# Substitutions in a minibinder against a Rhodothermales general stress protein

An isoleucine on a helix of the target, a general stress protein from Rhodothermales, sat cupped by side chains from a 71-residue minibinder. All structures and binding effects here are model predictions, and experiments might show otherwise.

Target sequence: MASVTELKTQDDVDAMLKASHDGPVALLKHSVACPISARGQEQFVGLEGEGDPKLYAVVVQYARELSGYIAETLDVQHETPQAIILKDGEPASVFNHHRIKTADLREAAQNAA

Starting binder: MTIKELIISFKYKLKEGEFYKHDYTFETLKGYAENVGLSEKDVAEFVAENKNEKDKKKLLKKGIKFLKKRQ

That isoleucine, I36, and its neighbor P35 faced the binder's first helix. A binder loop ran along target Q77, H78 and E79, and the second helix met target H97 and H98. Each variant was made from, and compared with, the best design so far, the incumbent.

1. E5D was predicted to leave binding about unchanged. In the binder's first helix, the shorter aspartate rested against target P35 as glutamate had, although binder M1 lost its contact with that proline. The starting design remained the incumbent.

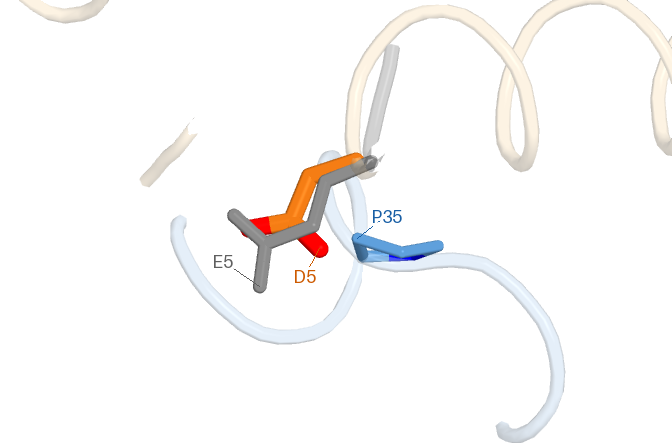
E5D beside target P35, with the old side chain gray, the new one orange and target residues blue. Here and below, any dashes link polar atoms that lie close in one sampled model; the text follows the consensus of the predictions, so the two can differ.

2. According to the prediction, K21S bound better than the incumbent. The loop lysine had lain against target Q77 and E79, whereas serine hydrogen-bonded to E79 through both backbone and side chain. These bonds apparently outweighed the loss of one between binder Y32 and the target H98 backbone. K21S was kept.

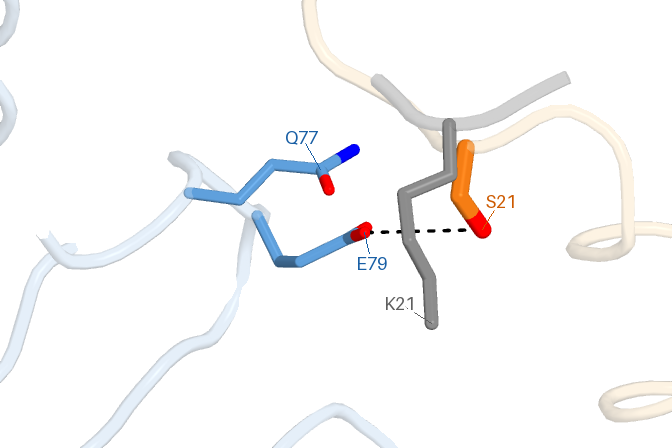
K21S with target Q77 and E79.

3. F19G came out as probably far tighter than the incumbent. The loop gave up phenylalanine's contacts with target R64 and H78, but glycine made a backbone-to-backbone hydrogen bond with target T80, and binder E18 gained a salt bridge to R64. Removing the ring may have let the loop settle closer. F19G was carried forward.

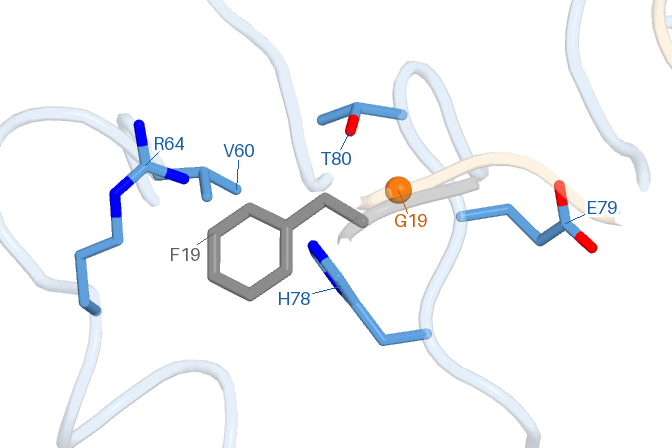
F19G with target R64, H78 and T80.

4. The S9T variant, modelled with the target, seemed a far weaker binder. In the first helix, serine had touched target I36 and hydrogen-bonded to its backbone. Threonine touched C34 and I36 but lost the bond, perhaps because its extra methyl group displaced the hydroxyl. Serine stayed.

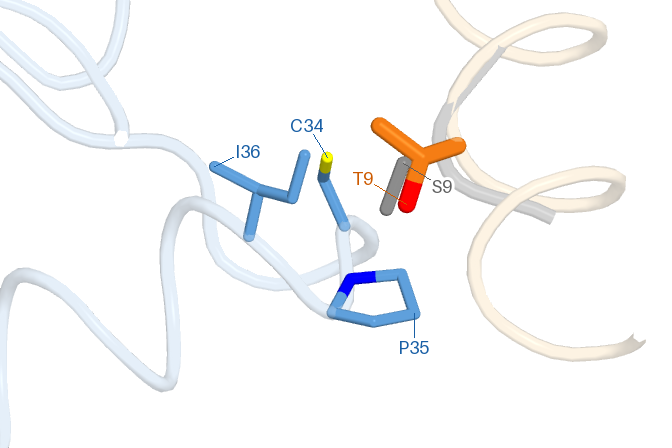
S9T with target C34, P35 and I36.

5. Relative to the incumbent, S9R with Y12K greatly weakened the predicted association. Binder S9 had bonded to the target I36 backbone, while Y12, on the same helix, had covered target S31, A33 and C34. The variant could not be placed reliably and was dropped. Long, positive side chains may suit this uncharged patch poorly, but neither substitution could be blamed alone.

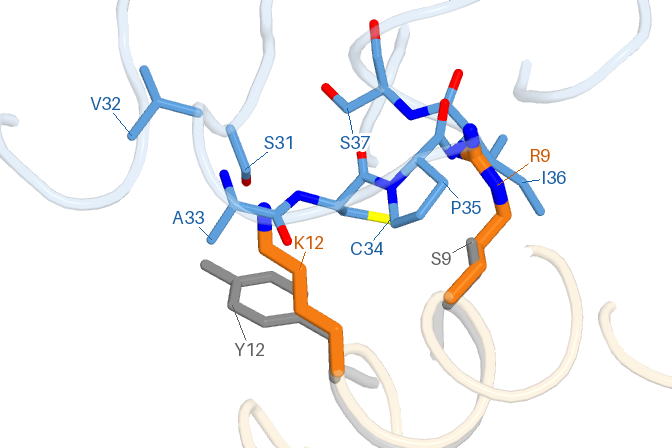
S9R and Y12K overlaid on the earlier design's pose, near target S31, A33, C34 and I36.

6. E27L was expected to weaken binding sharply. The glutamate, in the binder's second helix, had formed a salt bridge with target R99, which leucine cannot do. No dependable complex emerged, so the lost charge pair was a plausible cause only. E27 was retained.

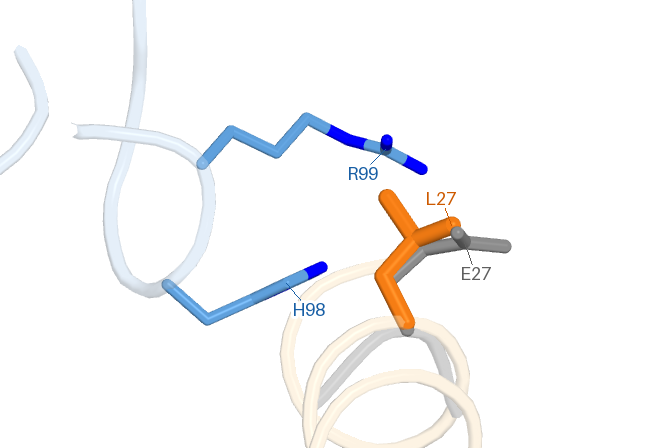
E27L overlaid on the earlier design's pose, near target H98 and R99.

7. By the prediction, S9Y with Y20R bound far worse than the incumbent. Binder Y20, in the loop, had only grazed target H78, E79 and H97, while S9 had sat against I36. A ring may not fit in the serine's space, but the variant's placement was uncertain and the two effects were inseparable. Neither substitution was kept.

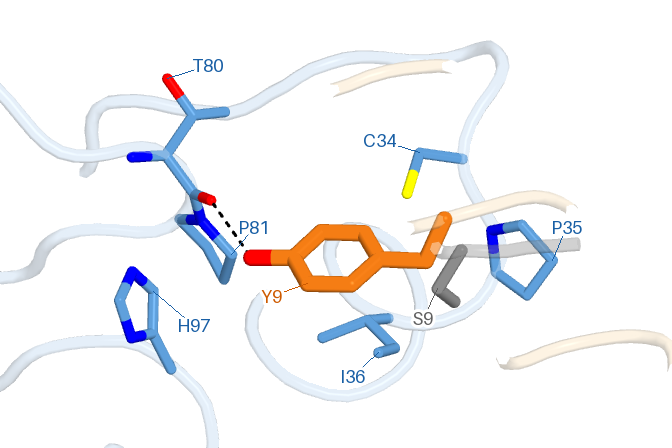
S9Y with target C34, P35, I36 and T80.

8. E5D with N35E registered as probably tighter than the incumbent. In the second helix, binder N35 had made no lasting contact, whereas E35 formed a salt bridge with target R39. Binder E5 had by then been pairing with that arginine, and D5 kept only the contact with target P35. The arginine thus changed partners, possibly to a better-placed one. Both substitutions were carried forward and shared the credit.

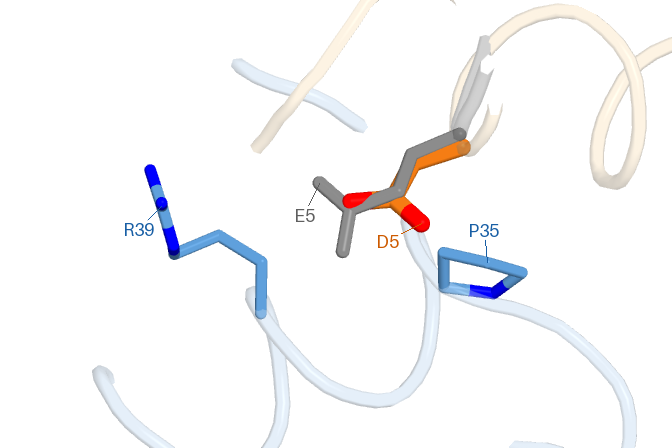
E5D with target P35 and R39.

9. Modelled in the complex, the E35Q variant appeared to be a weaker binder. Its salt bridge to target R39 became a hydrogen bond. Glutamine is about the size of glutamate but neutral, which suggested that the charge itself mattered. E35 stayed.

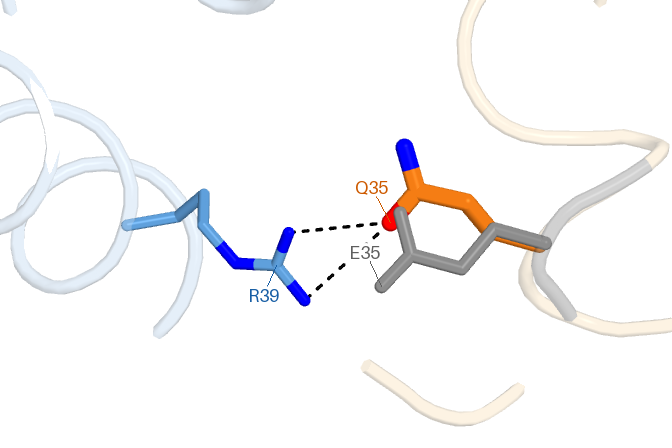
E35Q with target R39.

10. Compared with the incumbent, E18Q with Y20N greatly weakened the computed association. In the binder loop, Q18 made a hydrogen bond to target R64 in place of a salt bridge, and N20, like the tyrosine, scarcely reached the target. Binder S21 regained a backbone bond to target E79 that had lapsed, but G19 lost its bond to T80. Lost charge and a shifted loop may both have contributed, and the pair was discarded.

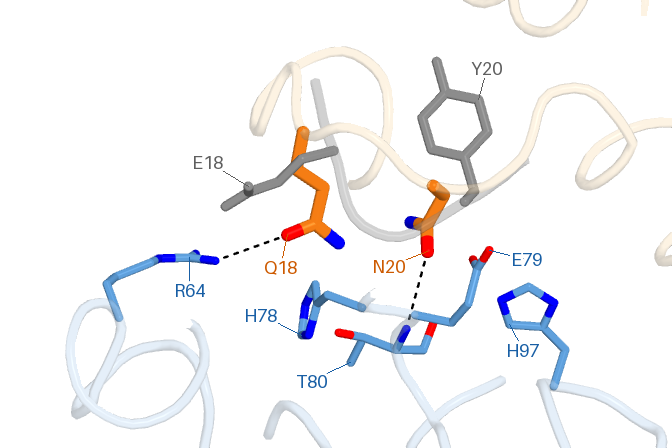
E18Q and Y20N with target R64, E79, T80 and H97.

11. S9I with Y24Q was predicted to reduce binding by a large margin. The pair removed both the hydroxyl that had bonded to the target I36 backbone and the second-helix ring that had leaned on target H97. Without a trustworthy model of the new contacts, the cause stayed open. The incumbent stood.

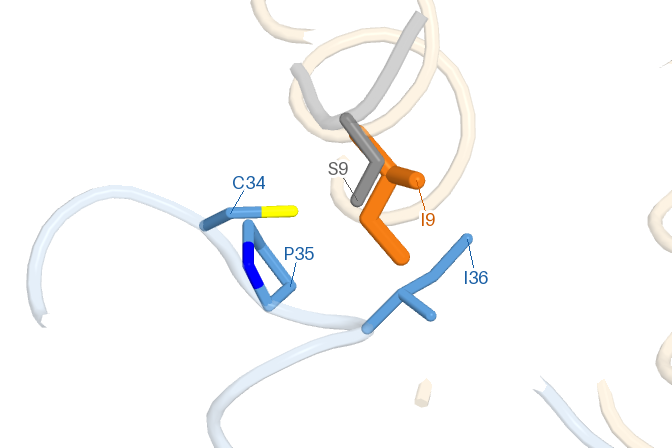
S9I overlaid on the earlier design's pose, near target C34, P35 and I36.

12. The prediction had E16W binding worse than the incumbent. This first-helix glutamate had formed a salt bridge with target R64, and tryptophan instead lay against Q61 and R64. That contact, even with a restored bond from the binder S21 backbone to target E79, apparently did not repay the lost charge pair. E16 was retained.

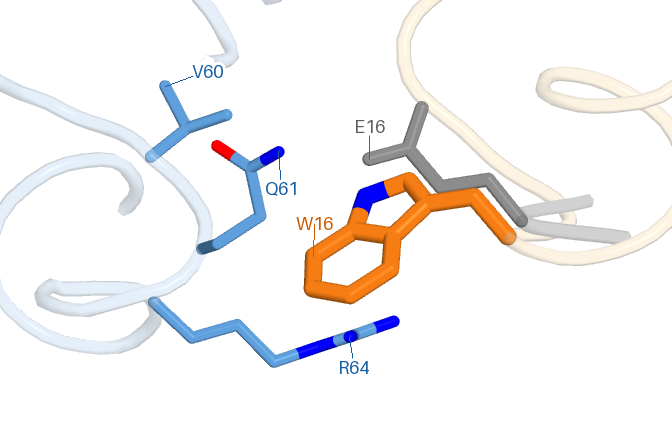
E16W with target V60, Q61 and R64.

13. Y24T was flagged as probably looser than the incumbent in the model. Threonine still touched target H97, so the contacts alone did not explain the decline. A broad aromatic ring may cover the histidine better than a short, branched side chain. Y24 stayed.

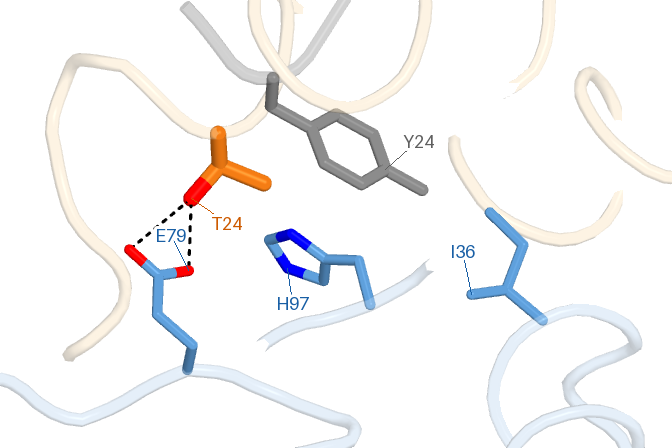
Y24T with target I36, E79 and H97.

14. The G19Y variant, modelled against the target, looked a much weaker binder. Tyrosine met target H78, but the backbone bond to T80 disappeared, along with binder E18's salt bridge to R64 and M1's contact with P35. This echoed the original phenylalanine and suggested that a ring here held the loop away. Glycine was kept.

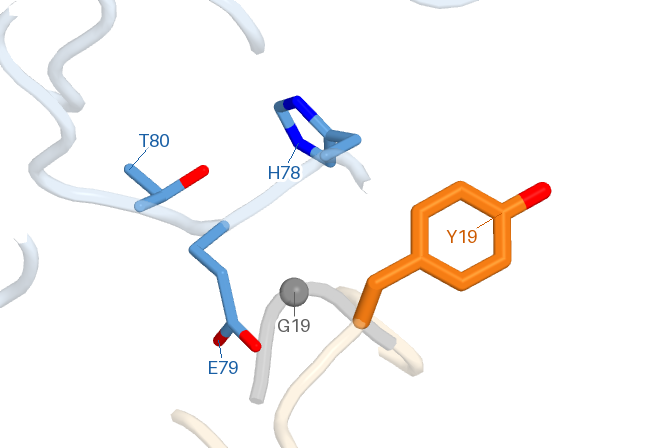
G19Y with target H78, E79 and T80.

15. Relative to the incumbent, Y12F with Y32F did not appreciably alter the predicted association. Binder F12 stayed against target S31 and C34 but lost A33, while F32, in the second helix, kept I36 and H98 and added R39. The hydroxyls seemed dispensable, although opposing effects could have cancelled. The incumbent was unchanged.

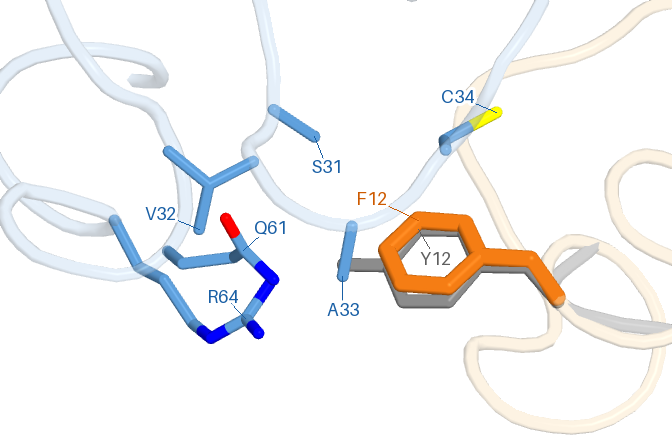
Y12F with target S31, A33 and C34.

16. S9I alone was expected to weaken binding severely. Isoleucine is bulkier than serine and has no hydroxyl to offer the target I36 backbone, and no reliable binding arrangement was found. This substitution could therefore have accounted for the loss in variant 11 without Y24Q. It was not kept.

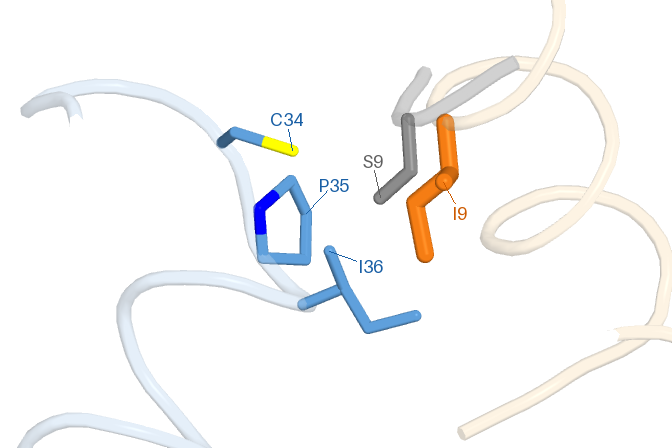
S9I with target C34, P35 and I36.

The best design overall was variant 8, carrying E5D, F19G, K21S and N35E. Its interface was modelled with confidence, and it was predicted to bind far better than the start.

Final binder: MTIKDLIISFKYKLKEGEGYSHDYTFETLKGYAEEVGLSEKDVAEFVAENKNEKDKKKLLKKGIKFLKKRQ

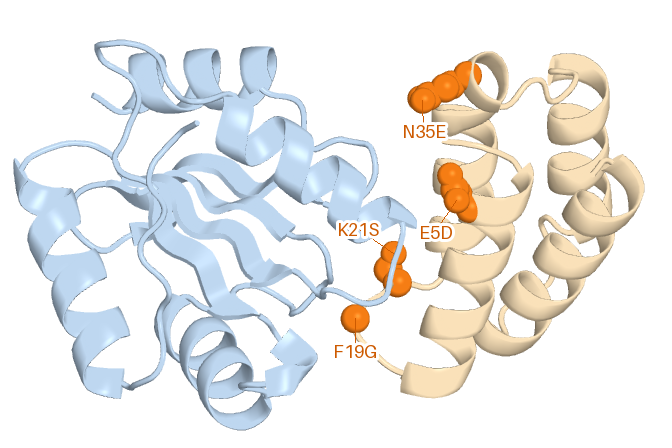
The final complex, with the target pale blue, the binder pale orange and the side chains changed by E5D, F19G, K21S and N35E as orange spheres.

The predictions favored a binder that surrounded target P35 and I36 with M1, L6, I8 and Y32 and offered the I36 backbone a small hydrogen-bonding serine at position 9. In the loop they favored glycine at 19, bonded to the target T80 backbone, and serine over lysine at 21, although its bonds to E79 did not persist. Acidic side chains were preferred opposite the target's arginines: E16 and probably E18 at R64, E27 at R99 and E35 at R39. Tyrosine was preferred at binder position 24 against target H97, while phenylalanines served about as well as tyrosines at 12 and 32. The changes to avoid, by these predictions, were a larger side chain at 9, a ring at 19 and the removal of those negative charges.